The surface covered by the binder was a set of short strands and their connecting loops, where a patch of hydrophobic side chains and a glycine-rich turn lay among lysines and arginines. It belonged to an Arm DNA-binding domain-containing protein from Pseudomonadota, and the binder was an antibody Fv.

Target sequence: MKPNKLSDGGGLFLLIQSEDSKLWRQAYRFDGKQKLLSLGPYPQTSLSDARIARDANKKLLAQGIDPSAQRKLDRKSSQLSRLST

Starting design: VH: QVQLQESGPGLVKPSETLSLTCTVSGYSISSGSGWGWIRQPPGKGLEWIGSILFGEWIDYNPSLKTRVTISVDTSKNQFSLKLSSVTAADTAVYYCARGDLSDDDDTDEWGYYPDIWGQGTMVTVSS VL: QSALTQPPSASGSPGQSVTISCTGTSSNIGGYNYVSWYQQHPGKAPKLMIYEVSKRPSGVPDRFSGSKSGNTASLTVSGLQAEDEADYYCSSTAGGGVLVFGGGTKLTVL

Co-folded model of the target and the binder:
């Protein structure tokens, strides 16, 4: 059985769904749950970019902030900003 | 082909430390999502001992946690088990395994399961 | 409650179907899709037969199928063959990264 995932440490891995579909994902733990966050497609998102995103998310986790919740807040803030102009 | 091979002493004296190594061939240990140990006492079921996930999180069976250490040596492509203060109850076949990640499309959560197993090595704890 | 409960034994005649149950709680089976099933012949290592409740790895015959309803997972072996005589274990993640196994079911082919 061939692995569909290639790990790069710190919860970062490349999910290989097909030759044409490769996605960076980050496994993490928050409030007793094991969660996943998508970081973007390969190769449009480079390994270097994925590592930067992973490390930024680890910083949020160290502050007690769920990176997936923060992403949702950032999207909502951007939507509200556009409507108020 | 990915292969896992357990090695270590088959006989351990009570109160000493059981020490096993798993050698991984055909696959880089650094590329794997998880690596773990499972044991099976003679004629009994499977018991998970512990795993190291993504090279970062180490989880142990709560019933063994105070006696267990799992470690990885990426330069040798190996991972190891130490179980301290053994008794006859620790007599079992010990398996190493590669783990893979299960995900849940609806919740973006993940689980873990052993997908490739070593052949197992019998360890007997006896005077 | 973290234990997964399996019947100690199951049996069927060649060509028939047998279903093996694995009952847990909402915290390991009911709330997640992480059930795996393993086949173990005497003196051999376990072999992964089913992962993520119902998925088969490459090389596992489609007569092996898995399902889940509530807190109970099931392994169904159809078209039963003599070589299916083995021990079968379910497993799941039990919150916080802890892996649990069922007690095992000895399947006998009559």
């Amino acid at each position: 059985m061939k692995p569909n995932k290639l790990s790069d440490g710190g919860g970062l891995f490349l999910l290989i769904q097909s030759e044409d579909s490769k996605l960076w994902r980050q496994a993490y733990r928050f409030d007793g749950k094991q969660k996943l966050l998508s970081l973007g497609p390969y190769p449009q998102t480079s390994l270097s970019d994925a590592r930067i995103a992973r490390d930024a998310n680890k910083k949020l986790l160290a502050q007690g902030i769920d990176p997936s919740a923060q992403r949702k807040l950032d999207r909502k803030s951007s939507q509200l900003s556009r409507l108020s102009t | 082909q990915v292969q896992l091979q357990e090695s270590g002493p088959g006989l351990v004296k009570p109160s000493e430390t059981l020490s096993l190594t798993c050698t991984v061939s055909g696959y880089s240990i650094s590329s794997g999502s998880g690596w773990g140990w499972i044991r099976q006492p003679p004629g009994k079921g499977l018991e998970w001992i512990g795993s190291i996930l993504f090279g970062e999180w180490i989880d142990y069976n709560p019933s063994l946690k105070t006696r267990v250490t799992i470690s990885v040596d990426t330069s040798k492509n190996q991972f190891s088990l130490k179980l301290s203060s053994v008794t006859a109850a620790d007599t079992a076949v010990y398996y190493c395994a590669r783990g893979d990640l299960s995900d849940d499309d609806d919740t973006d959560e993940w689980g873990y399961y052993p997908d490739i197993w070593g052949q197992g090595t019998m360890v007997t704890v006896s005077s | 409650q973290s234990a997964l409960t399996q019947p100690p034994s199951a049996s069927g005649s060649p060509g028939q179907s047998v279903t093996i149950s694995c009952t847990g709680t909402s915290s390991n089976i009911g709330g997640y899709n992480y059930v795996s099933w393993y086949q173990q012949h005497p003196g051999k290592a376990p072999k992964l037969m089913i992962y993520e409740v119902s998925k088969r790895p490459s090389g596992v015959p489609d007569r092996f199928s898995g399902s889940k309803s509530g807190n109970t997972a099931s392994l169904t072996v159809s078209g039963l063959q003599a070589e299916d005589e083995a021990d079968y274990y379910c497993s799941s993640t039990a919150g916080g990264g802890v892996l649990v196994f069922g007690g095992g079911t000895k399947l006998t082919v009559l």

Every structure and binding effect described here was a computational prediction, not a measurement. Residues were numbered sequentially along each chain, not by an antibody convention.

At the start, heavy-chain Phe54 and Trp57 in CDR-H2 lay against target Gly11 and Ala27, while heavy-chain Trp110 in CDR-H3 rested along target Gln34 to Leu36. Acidic heavy-chain residues paired with target Lys5, Arg29 and Lys58. Each trial was built on the best design so far, the incumbent, and judged against it.

In trial 1, heavy-chain Leu101→Ile/Glu109→Asp left an about equally good binder in the prediction. Isoleucine kept leucine's packing on target Lys5 and Phe13, gave up target Leu36 and gained a backbone hydrogen bond to Lys5. The shorter acid at position 109 only grazed target Gln34, on which glutamate had rested. These small changes apparently balanced, and the starting design remained the incumbent.

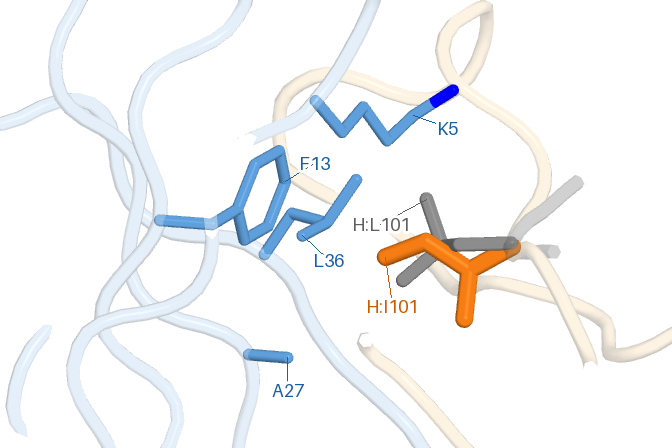
Heavy-chain Leu101→Ile, with the old side chain in gray, the new one in orange, and target Lys5, Phe13, Ala27 and Leu36 in blue. Only one of the repeated predictions is pictured each time, with dashes for its possible hydrogen bonds; the discussion ignores those that don't recur across predictions.

Trial 2 introduced heavy-chain Ser31→Asp and light-chain Ala94→Gly; relative to the incumbent, predicted binding improved. Position 31 kept its backbone hydrogen bond with target Ser7, and position 94 made no lasting contact in either form. Nearby, however, the backbone of light-chain Gly96 gained a hydrogen bond to target Gln34. A more flexible CDR-L3 or an extra acid facing a basic surface could have been responsible. Both mutations were carried forward.

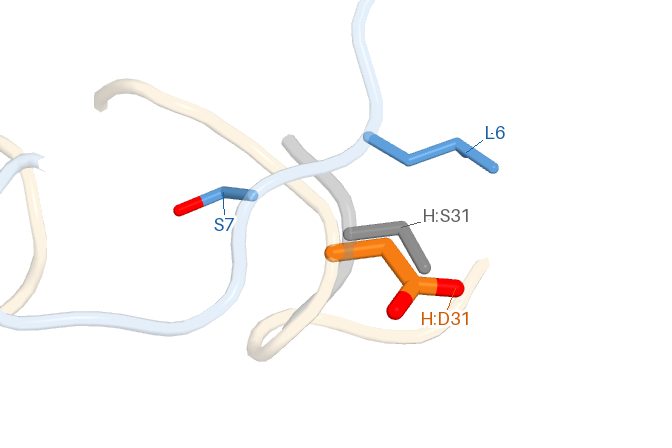
Heavy-chain Ser31→Asp beside target Leu6 and Ser7.

After heavy-chain Phe54→Met/Glu109→Arg in trial 3, the binder was predicted to hold the target far more loosely than the incumbent did. Methionine kept target Phe13 and reached Lys5, but abandoned Gly11 and Ala27, which the ring had covered. Arginine made only glancing contact, as glutamate had, while bringing positive charge near target Lys33. The salt bridges from heavy-chain Asp100 and Asp115 to target Lys2 also vanished. The variant was discarded.

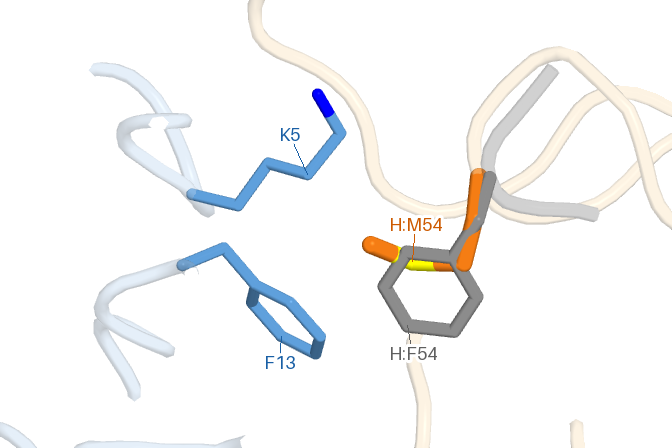
Heavy-chain Phe54→Met with target Lys5 and Phe13, the old binder laid onto the new pose.

With heavy-chain Phe54→Ile/Asp108→Asn in trial 4, the antibody was expected to bind less avidly. Isoleucine retained target Gly11 but lost Phe13 and Ala27, whereas asparagine preserved the backbone hydrogen bond with target Leu36. The smaller, branched side chain at position 54 was therefore the likelier cause, and neither mutation was kept.

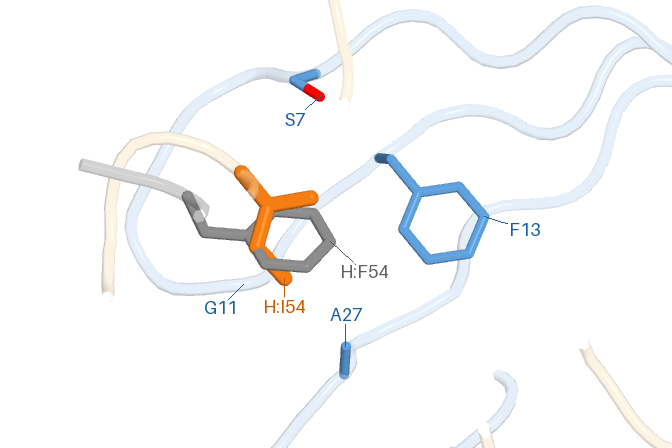
Heavy-chain Phe54→Ile with target Ser7, Gly11, Phe13 and Ala27.

Trial 5 combined heavy-chain Gly32→Gln/Asp115→Tyr with light-chain Gly96→Tyr, and the computed consequence was weakened binding. Glutamine, like glycine, merely brushed target Ser7. Heavy-chain Tyr115 traded a salt bridge with target Lys2 for contact with Met1, and light-chain Tyr96 traded a hydrogen bond to target Gln34 for packing against the target's Gly32 and Lys33. Heavy-chain Phe54 also came away from target Gly11 and Phe13. The new contacts seemed not to repay these losses, and the incumbent stood.

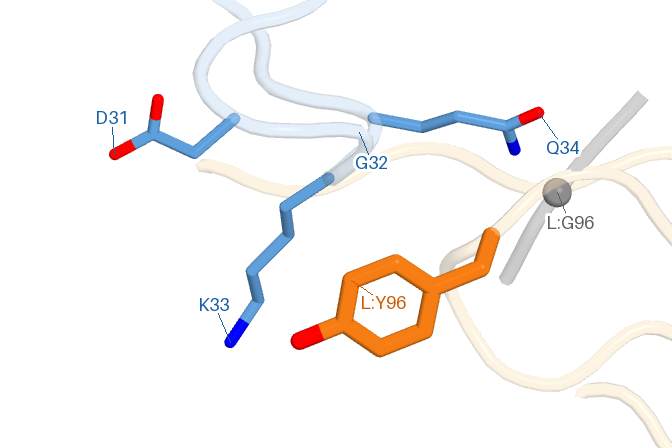
Light-chain Gly96→Tyr with target Asp31, Gly32, Lys33 and Gln34.

In trial 6, modelled engagement of the target by the heavy-chain Ser33→Gly/Asp108→Phe variant waned sharply. Position 33 hardly met target Ser7 before or after. Phenylalanine kept the backbone bond with target Leu36 and added packing there, although heavy-chain Phe54 lost target Phe13. The contacts did not explain so large a drop; glycine may have loosened CDR-H1. The pair was dropped.

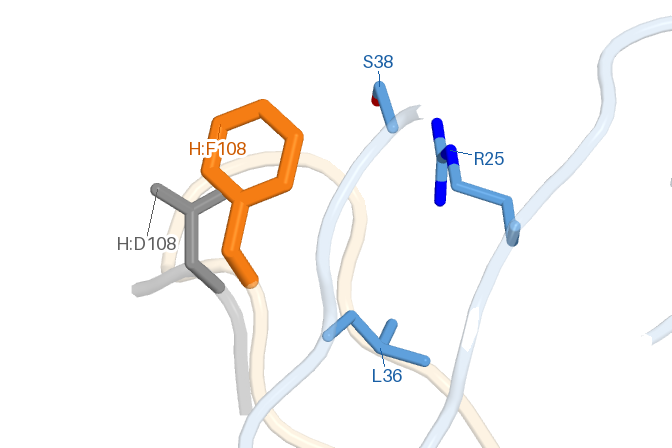
Heavy-chain Asp108→Phe with target Arg25, Leu36 and Ser38.

In trial 7, heavy-chain Asp108→Tyr/Glu109→Trp left a weaker predicted binder. The backbone hydrogen bond at position 108 moved from target Leu36 to Lys35, and tryptophan settled on target Lys33, whereas glutamate had only skimmed the strand. Two bulky neighbours may have disturbed the alignment of CDR-H3 along that strand. The incumbent was retained.

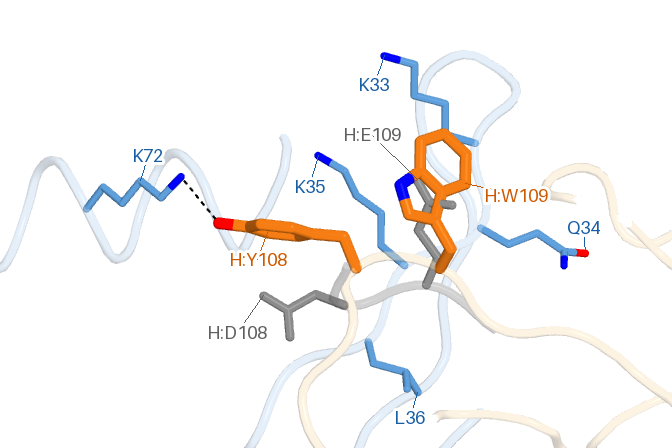
Heavy-chain Asp108→Tyr/Glu109→Trp with target Lys33, Gln34, Lys35, Leu36 and Lys72.

Trial 8 introduced heavy-chain Leu53→Gly and light-chain Gly96→Met; against the incumbent, predicted binding deteriorated greatly. Leucine had scarcely reached target Arg29, and the light-chain glycine had bonded through its backbone to target Gln34. The variant could not be placed reliably on the target, so no new contacts could explain the result, and it was set aside.

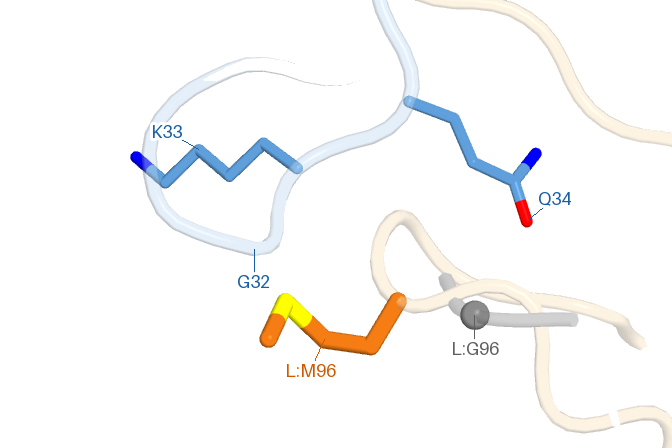
Light-chain Gly96→Met with target Gly32, Lys33 and Gln34.

After heavy-chain Ser33→Val and light-chain Gly95→Ser in trial 9, the modelled binder held the target more tightly than the incumbent did. Serine at position 33 had only grazed target Ser7, but valine lay against target Lys5, whose long hydrocarbon stem can accept a nonpolar partner. Light-chain position 95 stayed marginal, and its neighbour Gly96 lost the bond to target Gln34, while heavy-chain Trp110 gained contact with target Arg29. The added packing plausibly outweighed that loss, and both mutations joined the incumbent.

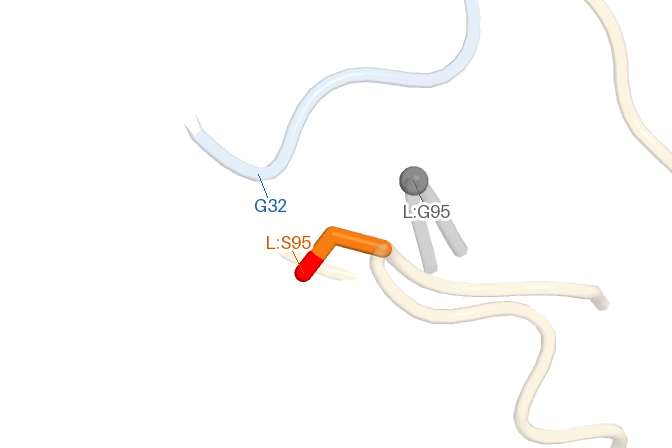
Light-chain Gly95→Ser beside target Gly32.

With heavy-chain Trp57→Met and light-chain Thr93→Asp/Gly96→Asn in trial 10, the antibody was expected to bind more avidly. Methionine largely surrendered tryptophan's packing on target Gly11, Tyr28 and Arg29, but heavy-chain Phe54 spread onto target Ser7 and Gly9. Light-chain Asp93 turned a faint contact with target Gln34 into a hydrogen bond, while light-chain Asn96 lost even glycine's slight contact. The new bond, or more room for the phenylalanine, may have supplied the gain. All three mutations were kept.

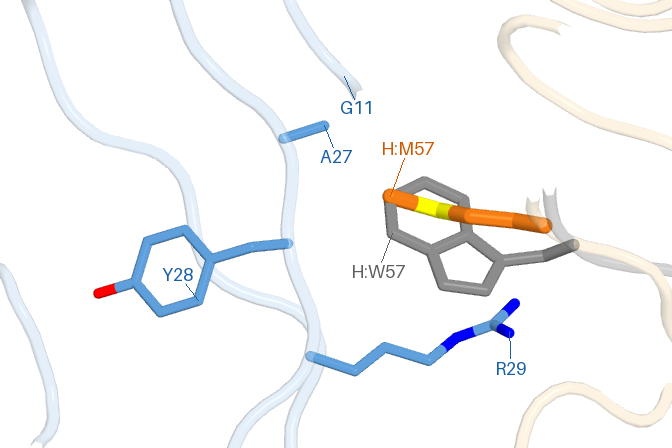
Heavy-chain Trp57→Met with target Gly11, Ala27, Tyr28 and Arg29.

The predicted consequence of heavy-chain Asp31→Phe/Asp100→Gln/Trp110→Asn in trial 11 was greatly weakened binding. The backbone bond at position 31 slipped from target Ser7 to Lys5, and neutral glutamine forfeited the salt bridges with target Lys2 and Lys5. Of tryptophan's broad network of packing and hydrogen bonds, asparagine retained only contact with target Leu36. The binder shifted on the target, probably because it had lost charge pairing and an anchor together. Nothing was carried forward.

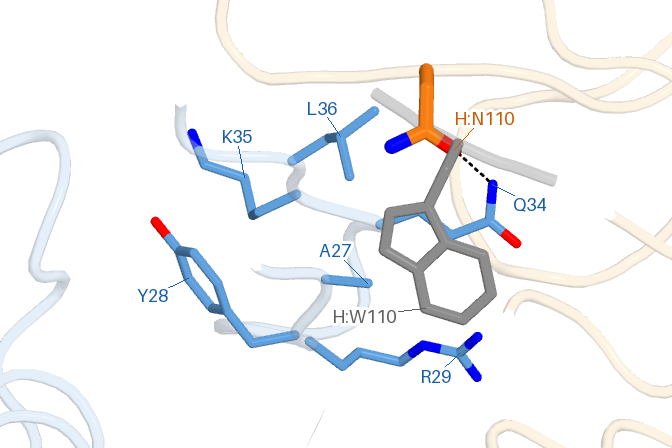
Heavy-chain Trp110→Asn with target Ala27 to Arg29 and Gln34 to Leu36.

In trial 12, computed engagement by the heavy-chain Asp105→Ser/Asp108→Pro variant persisted essentially unchanged. Position 105 had no stable partner in either form, and proline preserved the backbone bond with target Leu36, as it could through its carbonyl oxygen. Neither acidic side chain appeared essential, but with no gain the incumbent stayed.

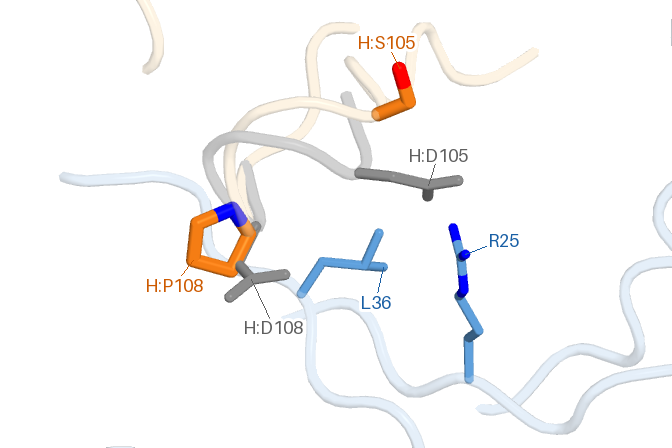
Heavy-chain Asp105→Ser/Asp108→Pro with target Arg25 and Leu36.

In trial 13, heavy-chain Leu101→Glu/Glu109→Thr/Trp110→Tyr left the antibody a weaker binder by prediction. Glutamate at position 101 gained a salt bridge with target Lys5 but lost leucine's contact with Phe13, and position 109 remained peripheral. Tyrosine hydrogen-bonded to target Arg29, yet lacked tryptophan's bonds to the target backbone at Tyr28 and Lys35 and its packing on Leu36. New polar contacts apparently did not replace the lost fit, and the variant was rejected.

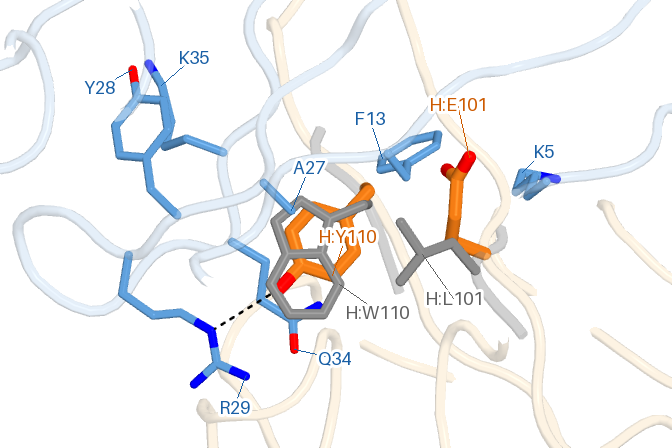
Heavy-chain Leu101→Glu/Trp110→Tyr with target Lys5, Phe13, Ala27 to Arg29, Gln34 and Lys35.

Trial 14 introduced heavy-chain Met57→Val and light-chain Ser95→Thr; relative to the incumbent, modelled binding deteriorated. Both positions touched the target only lightly before and after. Heavy-chain Phe54 lost its backbone hydrogen bond with target Gly10, which bonded to heavy-chain Glu56 instead. Branched valine may have reshaped CDR-H2, although the contacts gave no firm explanation. Neither mutation was kept.

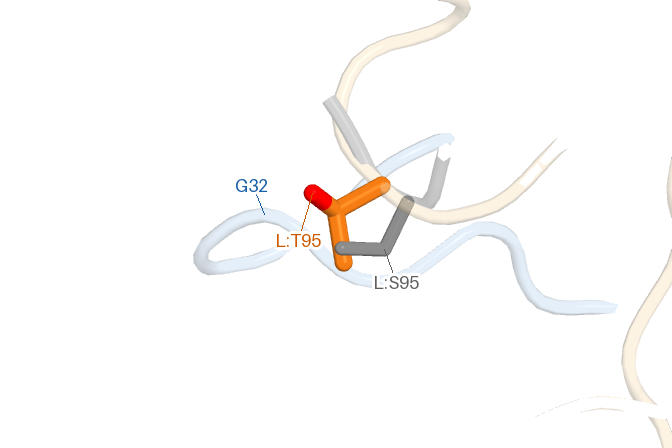
Light-chain Ser95→Thr beside target Gly32.

After heavy-chain Asp31→Gln/Asp103→Arg in trial 15, the binder's predicted hold was looser than the incumbent's. Glutamine kept the backbone bond with target Ser7 but left Leu6. Aspartate at position 103 had formed salt bridges with target Lys5 and Arg25; arginine still lay on target Leu36 but put a like charge beside Arg25. Attraction turned to repulsion was the likeliest explanation, and the incumbent stood.

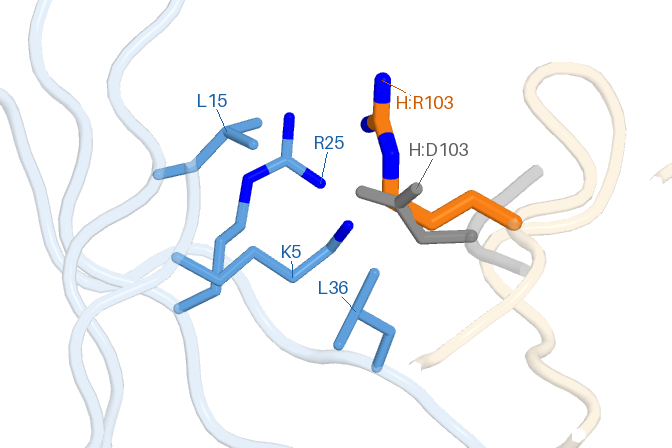
Heavy-chain Asp103→Arg with target Lys5, Leu15, Arg25 and Leu36.

With heavy-chain Val33→Leu/Trp110→Phe and light-chain Asp93→Tyr in trial 16, the antibody was expected to bind less avidly. Leucine extended valine's contact from target Lys5 to Ser7 and Phe13. Phenylalanine, lacking the indole NH, lost the hydrogen bonds to the target backbone at Tyr28 and Lys35, and tyrosine replaced aspartate's bond to target Gln34 with simple packing. Heavy-chain Phe54 also withdrew from target Ser7, Gly9 and Gly10. Any of these losses could have contributed, and the mutations were discarded.

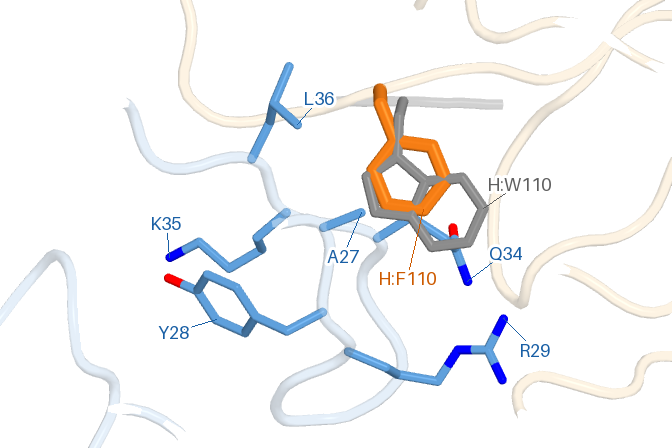
Heavy-chain Trp110→Phe with target Ala27 to Arg29 and Gln34 to Leu36.

The computed consequence of heavy-chain Tyr27→Thr/Phe54→Tyr in trial 17 was much weaker binding. Position 27 lost only a faint contact with target Lys5. Tyrosine at position 54 kept most of phenylalanine's packing but lost target Gly9 and the backbone bond with Gly10. Its hydroxyl may have fitted poorly, or the ring at position 27 may have supported CDR-H1; the contacts alone did not account for the size of the effect. The incumbent was retained.

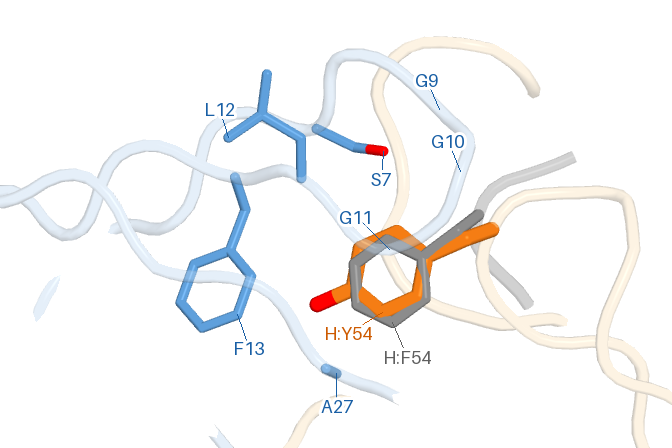
Heavy-chain Phe54→Tyr with target Ser7, Gly9 to Phe13, and Ala27.

The best design overall was that of trial 10, carrying heavy-chain Ser31→Asp/Ser33→Val/Trp57→Met and light-chain Thr93→Asp/Ala94→Gly/Gly95→Ser/Gly96→Asn. It was predicted to bind far better than the start, with an interface modelled at moderate confidence.

Final design: VH: QVQLQESGPGLVKPSETLSLTCTVSGYSISDGVGWGWIRQPPGKGLEWIGSILFGEMIDYNPSLKTRVTISVDTSKNQFSLKLSSVTAADTAVYYCARGDLSDDDDTDEWGYYPDIWGQGTMVTVSS VL: QSALTQPPSASGSPGQSVTISCTGTSSNIGGYNYVSWYQQHPGKAPKLMIYEVSKRPSGVPDRFSGSKSGNTASLTVSGLQAEDEADYYCSSDGSNGVLVFGGGTKLTVL

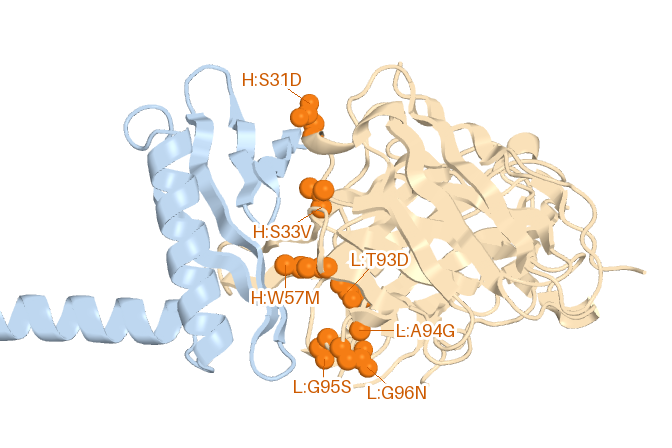
The whole final complex, with the target in pale blue, the binder in pale orange and the side chains that differ from the start as orange spheres.

Because mutations always came in groups, the preferences of single positions remained inferences. The predictions favored two aromatic anchors on the heavy chain: phenylalanine at 54, spanning the target's glycine-rich turn, Phe13 and Ala27, and tryptophan at 110, combining broad packing with hydrogen bonds to the target backbone. Around them they favored aliphatic side chains at heavy-chain 33 and 101 against target Lys5, and a backbone at heavy-chain 108 able to pair with target Leu36. They also favored acids facing the basic rim, notably heavy-chain Asp100, Asp103 and Asp115 opposite target Lys2, Lys5 and Arg25, along with a hydrogen-bonding aspartate at light-chain 93 for target Gln34. The changes to avoid, on these predictions, were replacing either anchor, even with another aromatic residue, neutralizing or reversing the paired acids, and placing bulky rings at heavy-chain 108 and 109 or large hydrophobic side chains at light-chain 96.